Shaping a nanobody against a Sushi domain-containing protein

The target is a Sushi domain-containing protein from Mycobacteriaceae, and the chain shown may be one domain of it. The site is a set of strands flanked by loops, offering both acidic side chains and exposed aromatic rings. All structures and binding effects described here are inferred by computation, not observed.

Target sequence: MLAETYGVRHFGTPSGNIFCTIDNEWPKPSVRCDLNKATFTPPPRPTRDCYGVWGRSVTMTIGENPAFRCISDSAGGENLFVLKYGDDTKVGPFQCSSRNDGITCVDTTSSRGFRLAQQSYEFLH

Starting nanobody, 119 residues: QVQLVESGGGLVQAGGTLKLSCAASGSISGLEAMAWYRQAPGKQRELVASISSNDKTYYADSVKGRFTISKDNAENTLYLRMNSLKPEDTAVYYCKARRRRGRRIYQYWGQGTQVTVSS

Structure prediction before any mutation:
Amino acid sequence: MLAETYGVRHFGTPSGNIFCTIDNEWPKPSVRCDLNKATFTPPPRPTRDCYGVWGRSVTMTIGENPAFRCISDSAGGENLFVLKYGDDTKVGPFQCSSRNDGITCVDTTSSRGFRLAQQSYEFLH
Amino acid sequence: QVQLVESGGGLVQAGGTLKLSCAASGSISGLEAMAWYRQAPGKQRELVASISSNDKTYYADSVKGRFTISKDNAENTLYLRMNSLKPEDTAVYYCKARRRRGRRIYQYWGQGTQVTVSS
């Protein structure tokens, strides 16, 4: 079962490096993925209101572009469902795909999305 | 880990009133939010009303002004008061809760209660 209309789905990549949550509920459906390790250069850290970890978390809220976020919460990941390479998962408009080049999450109503891997990231518009 | 049991459904004439209850097996004060959803035959499940831990509320446009969501933390119960009921409100109504523990979000659904509004 890879698709649902409502709800929350937590999953990780096979390497254990990336942890994602699809949250398709009121008030603001979104998908967030966090990396334990990254070797890419993230966008510049915001000069205001970022007192946590930068460059390790991307969020995309419904109807909006993906963006890095400043996080202060611990990485989750214990007892995760693993999204195997080649597999997809979908809750409402959000679909995430696990491939050798990382995890890709897309808002299927707008084709906006992001791809994350240890060595690179990409925003899809 | 949280069980939810709805009650208060039934048959009512159009224009009537019903109050749904959702009893939780544990404290609701620690839940991030609770909600009522409904599903009519042949339709997708839809959000009816939601209430957050800080008592902010949301109502679908189709029920604004007619339905009121509330909760009682001491009784661990969520309510939906439904006034001015219409045949279009006929559906199975589901109680839903969400709990956040760190990075994880846990969801709990009740079994549903039938509401039938006759013309």

Numbering runs sequentially along each chain and follows no antibody scheme. At the start, the binder's CDR3 loop lies across the target's strands, while CDR2 and the framework meet the target's Trp26 and Tyr6. Each trial alters the current lead, the best design so far, and is compared with it.

The first trial changes arginine 100 to tyrosine in CDR3, where the arginine has no stable contact with the target. The variant scores far below the starting design and has no reliable modelled pose. The contacts do not explain this, though the lost positive charge may matter near an acidic surface.

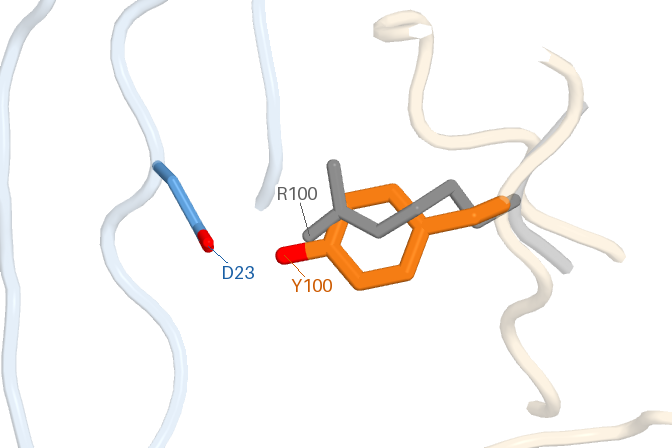
Arginine 100 to tyrosine near the target's Asp23, with the old side chain gray, the new one orange and target residues blue. Dashes in these pictures mark polar contacts in a single prediction; only those that persist from model to model count as bonds in the text.

Next comes isoleucine 105 to valine. This CDR3 isoleucine rests against the target's Val8, His10 and Asp23, and its backbone hydrogen-bonds to His10. Predicted binding is greatly reduced, and the complex is uncertain. Valine is just one carbon smaller, which suggests that a close fit matters here.

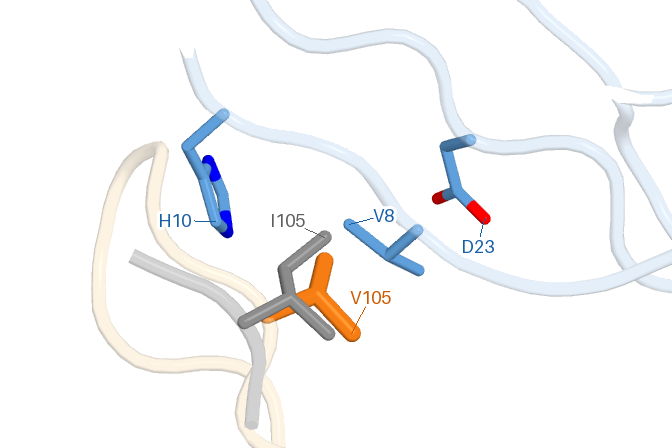
Isoleucine 105 to valine, with the target's Val8, His10 and Asp23.

The binder's Arg98, in CDR3, forms salt bridges with the target's Asp23 and Glu25. With arginine 98 to asparagine, the nanobody is far less likely to bind, by the model, and finds no dependable pose. A short, neutral amide presumably cannot replace a long cation between these carboxylates.

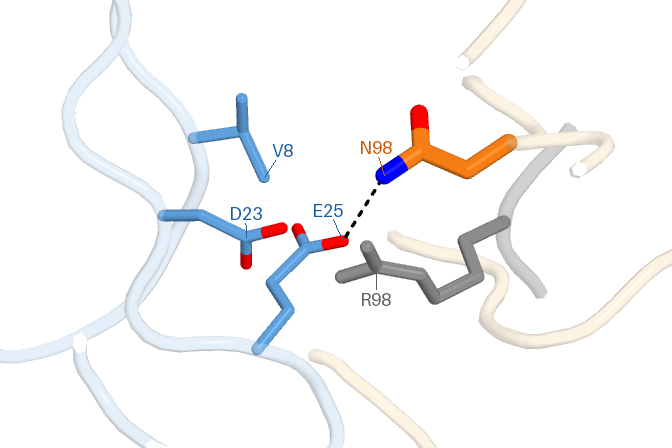
Arginine 98 to asparagine, with the target's Val8, Asp23 and Glu25.

The fourth trial combines arginine 98 to leucine, arginine 103 to tyrosine and isoleucine 105 to methionine. Arg103, also in CDR3, lies against the target's Phe19 and Arg32, despite the latter's like charge, hydrogen-bonds to Thr21 and forms a salt bridge with Asp34. The variant scores far below the lead, with no trustworthy pose. Losing both arginines' salt bridges is a plausible cause, but the substitutions cannot be judged separately.

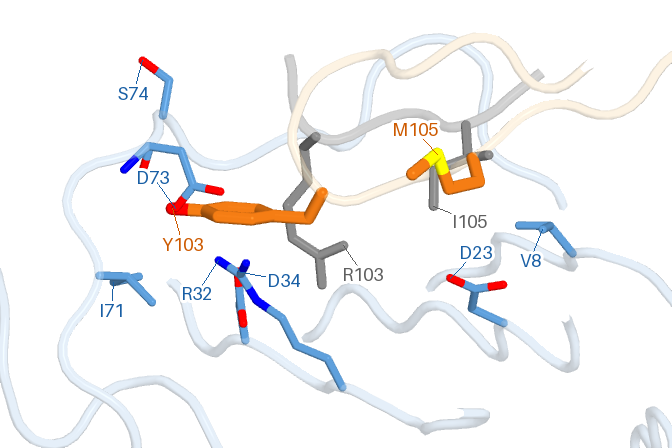
Arginine 103 to tyrosine and isoleucine 105 to methionine, overlaid on the earlier pose near the target's Val8, Asp23, Arg32 and Asp34.

In CDR2, asparagine 54 to aspartate alters a residue with no lasting target contact. Predicted binding is essentially unchanged, and the lead stays. The aspartate makes no steady contact either.

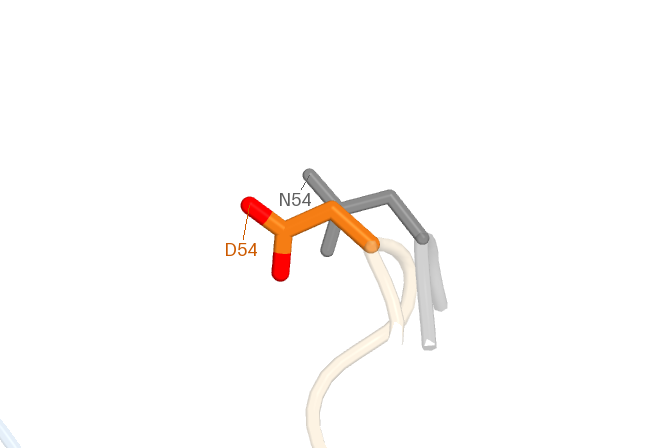
Asparagine 54 to aspartate, with no target residue near enough to draw.

Another trial joins tyrosine 58 to valine, arginine 103 to serine and arginine 104 to histidine. Tyr58, in CDR2, leans on the target's Trp26, while Arg104, in CDR3, covers His10 and Phe19 and hydrogen-bonds to the Glu78 backbone. Predicted binding falls steeply, and the model cannot place the binder with confidence. All three side chains shrink, probably giving up contact in several places.

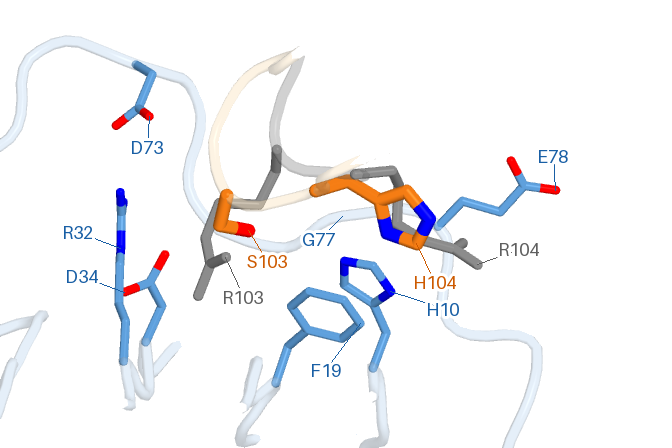
Arginine 103 to serine and arginine 104 to histidine, with the target's His10, Phe19, Arg32, Asp34 and Glu78.

Tyrosine 58 to leucine, arginine 103 to histidine and isoleucine 105 to leucine together alter residues touching the target's Trp26, Asp34 and Val8, respectively. This variant scores far below the lead, again without a settled pose. Every variant lacking Arg103 has fared badly, but each also carries other substitutions that could be responsible.

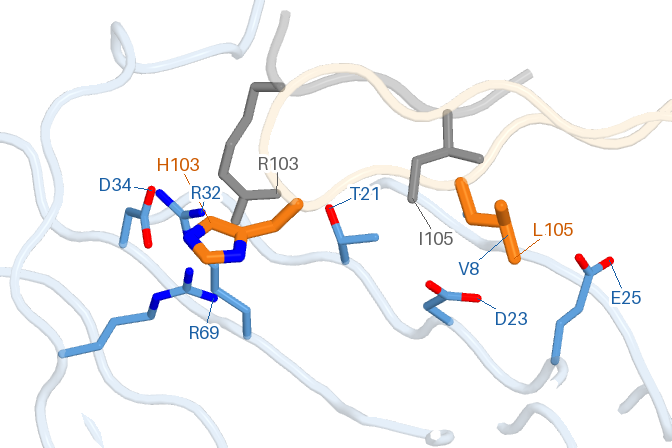
Arginine 103 to histidine and isoleucine 105 to leucine, overlaid on the earlier pose near the target's Val8, Thr21, Arg32 and Asp34.

The eighth trial makes arginine 104 to tryptophan, at the position over the target's His10 and Phe19. Predicted binding is improved, and this design becomes the current lead. The tryptophan keeps those contacts and packs against Gly76, Gly77, Glu78 and Leu80, though the hydrogen bond to Glu78 is gone. Elsewhere, the binder's Gln107 gains a hydrogen bond to the target's Val8 backbone, Glu46 meets Tyr6, and Ser50 draws back from Trp26. A broad indole ring probably fills this largely nonpolar patch better than arginine does.

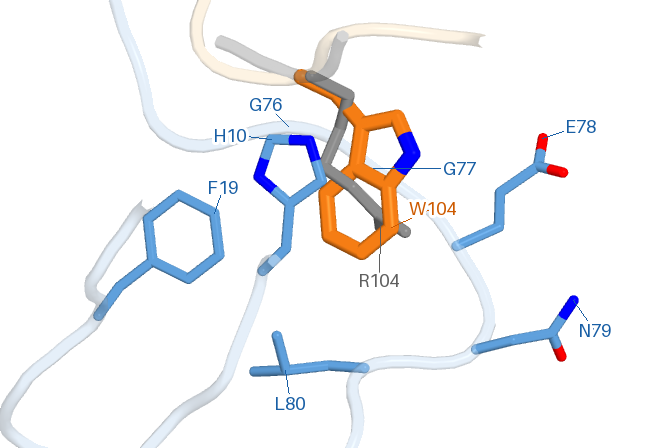
Arginine 104 to tryptophan, with the target's His10, Phe19, Gly76 to Glu78, and Leu80.

The binder's Ser50, in CDR2, now only grazes the target's Trp26. Serine 50 to arginine scores below the lead. The arginine hydrogen-bonds to the Trp26 backbone, and the binder's Trp104 to that of Gly76, but Trp104 loses its packing on Glu78 and Glu46 leaves Tyr6. The long side chain may be too bulky here.

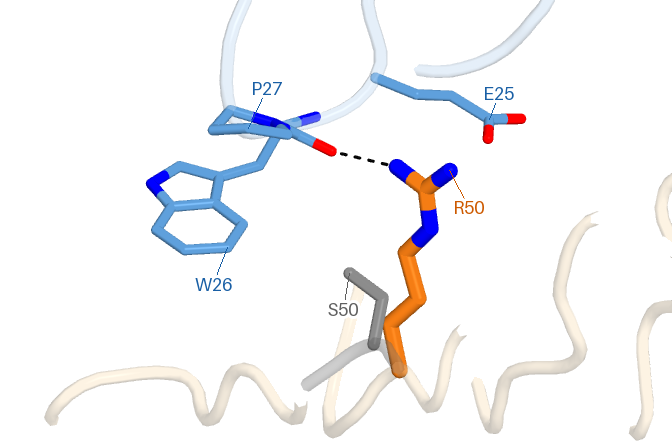
Serine 50 to arginine, with the target's Glu25, Trp26 and Pro27.

Serine 50 to asparagine replaces the same lightly touching residue. By the model, this design is more likely to bind, and it takes over as lead. Asparagine both hydrogen-bonds to the Trp26 backbone and packs against that residue. The binder's Trp104 again slips off Glu78, so that loss alone is unlikely to explain the arginine result. A compact polar group seems to fit this space better.

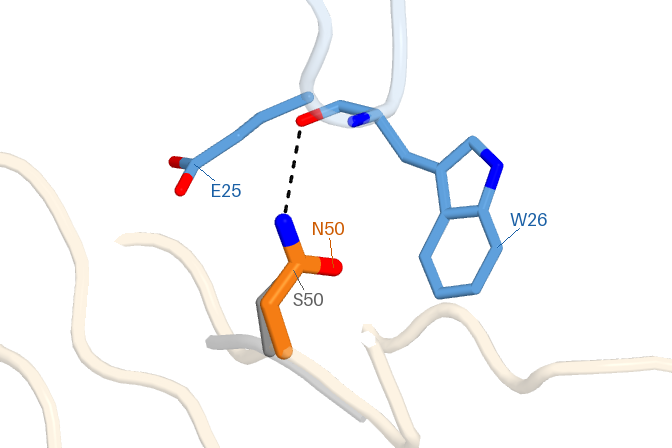
Serine 50 to asparagine, with the target's Glu25 and Trp26.

In CDR3, glycine 102 to serine changes a residue that brushes the target's Asp73 and Ser74. The variant scores about level with the lead and is not kept. Serine adds a hydrogen bond to the Ser74 backbone, which may do little more than replace one to water.

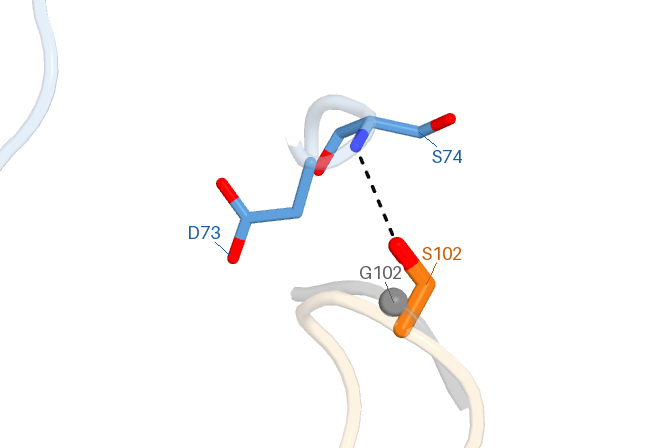
Glycine 102 to serine, with the target's Asp73 and Ser74.

Tyrosine 59 to tryptophan enlarges a CDR2 residue at the fringe of the target's Trp26. Predicted binding hardly moves, and the lead stands. The larger ring makes the same faint contact, apparently burying little extra surface.

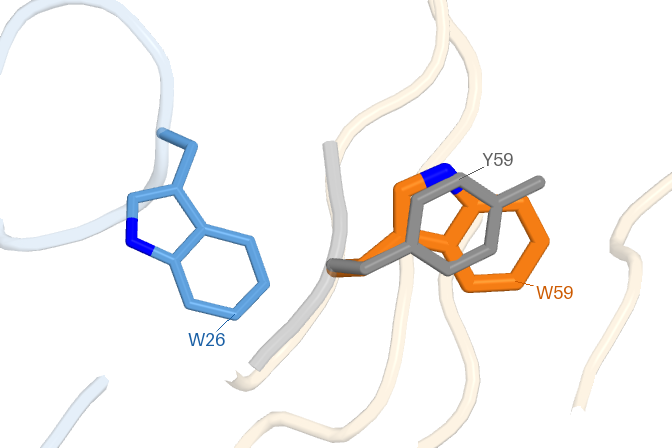
Tyrosine 59 to tryptophan, with the target's Trp26.

Asparagine 54 to aspartate, still away from the target, is now tried on the current lead. This time predicted binding is reduced. The aspartate touches nothing steadily, but the binder's Asn50 loses its hydrogen bond to Trp26. The charge may disturb CDR2 indirectly, at the cost of a bond the starting design never had.

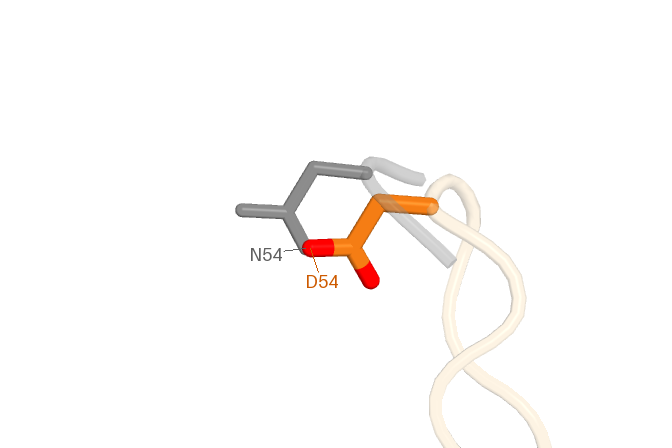
Asparagine 54 to aspartate, again with no target residue close enough to show.

The next trial combines alanine 33 to serine in CDR1, serine 52 to lysine in CDR2, and glycine 102 to serine. The first two old residues have no steady target contact, and the glycine skims Asp73 and Ser74. The variant scores above the lead and replaces it. Lys52 hydrogen-bonds to the target's Trp26 backbone and lies against Pro27, Ser102 bonds to the Ser74 backbone, and Ser33 just reaches Glu25. Meanwhile the binder's Arg103 loses hydrogen bonds to the Phe19 and Arg32 backbones, and Ile105 stops packing on His10. Since Ser102 alone made little difference, the lysine's reach is an attractive explanation, but no variant isolates it.

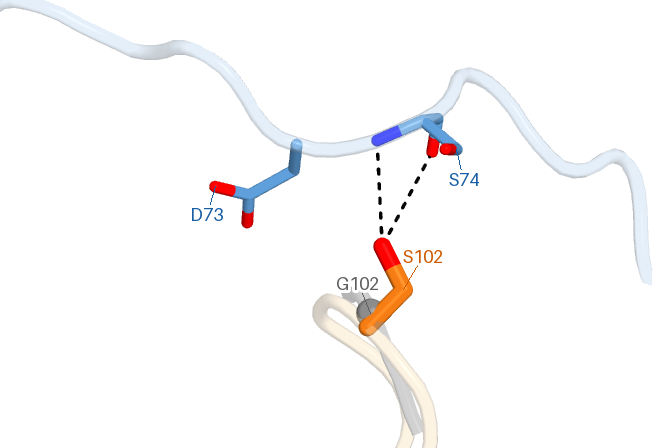
Glycine 102 to serine within the triple substitution, with the target's Asp73 and Ser74.

Arginine 98 to tyrosine returns to the residue that bridges the target's Asp23 and Glu25. Predicted binding drops sharply. Tyrosine packs on Val8 but forms no salt bridge, and although the binder's Ile105 gains packing, Lys52, Ser102 and Arg103 lose hydrogen bonds. As with asparagine, the likely problem is a neutral residue facing paired acids.

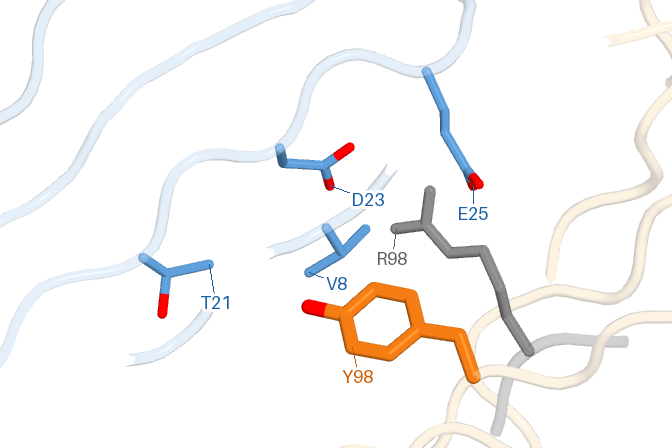
Arginine 98 to tyrosine, with the target's Val8, Thr21, Asp23 and Glu25.

Glutamine 107 to methionine alters a CDR3 residue that sits against the target's Val8 and hydrogen-bonds to its backbone. The model rates the variant less likely to bind. Methionine keeps the packing but not the bond, and the binder's Asn50 no longer packs on Trp26. The amide seems to supply something that similar length alone cannot.

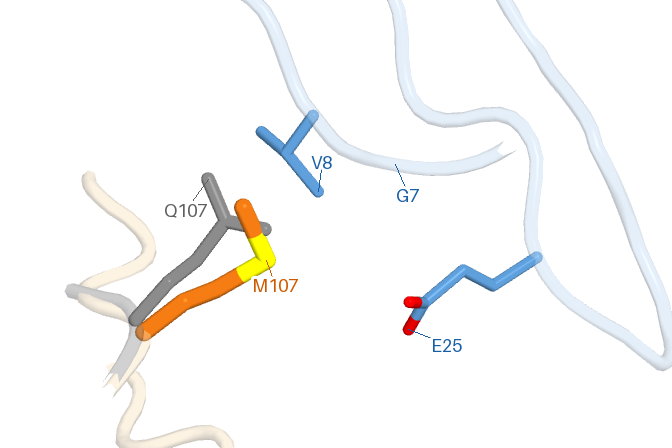
Glutamine 107 to methionine, with the target's Gly7, Val8 and Glu25.

The binder's Lys96, in CDR3, forms a salt bridge with the target's Glu25. Lysine 96 to arginine scores below the lead. The bridge survives, but Gln107 loses its hydrogen bond to Val8 and Asn50 its packing on Trp26. The wider guanidinium group may nudge other residues out of place.

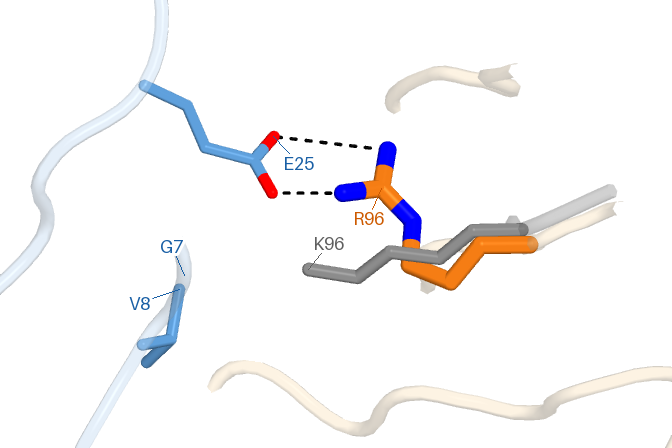
Lysine 96 to arginine, with the target's Gly7, Val8 and Glu25.

Tyrosine 106 to phenylalanine removes a CDR3 hydroxyl from a residue that hydrogen-bonds to the target's Glu78. Predicted binding is about the same, and the lead is retained. Phenylalanine has no steady contact, suggesting that the bond contributes little.

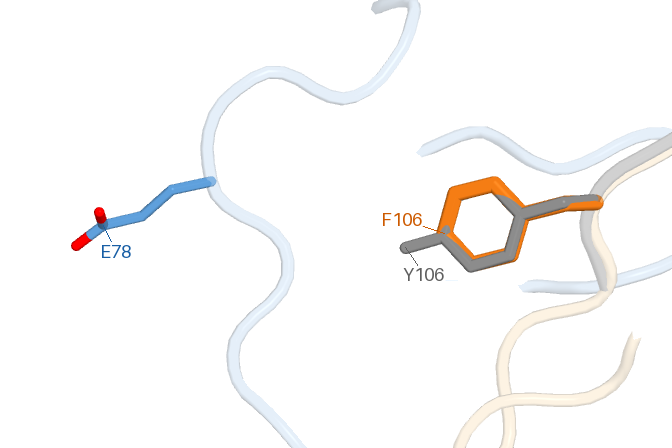
Tyrosine 106 to phenylalanine, with the target's Glu78.

The best design overall comes from the fourteenth trial and carries Ser33, Asn50, Lys52, Ser102 and Trp104. It scores far above the starting nanobody, and its interface is predicted with confidence.

Final sequence: QVQLVESGGGLVQAGGTLKLSCAASGSISGLESMAWYRQAPGKQRELVANIKSNDKTYYADSVKGRFTISKDNAENTLYLRMNSLKPEDTAVYYCKARRRRSRWIYQYWGQGTQVTVSS

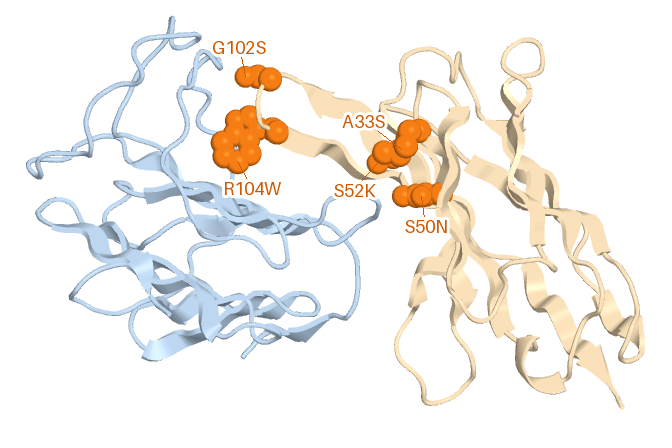
The final complex, with the target pale blue, the binder pale orange and the side chains changed from the start as orange spheres.

Against this target, the predictions favor a CDR3 that presents positive charge to the acidic residues: arginine at 98 for the target's Asp23 and Glu25, lysine at 96 for Glu25, and probably arginine at 103 for Asp34, although that position is never varied alone. They favor tryptophan at 104 over the target's His10, Phe19 and Leu80, isoleucine at 105 against Val8, and glutamine at 107 to bond with the Val8 backbone. Around the target's Trp26, they favor a compact asparagine at 50, with Lys52 and Tyr58 as less certain supports. The changes to avoid are neutral residues at 98, valine at 105, methionine at 107, arginine at 50 or 96, tyrosine at 100, and aspartate at 54 once Asn50 is present.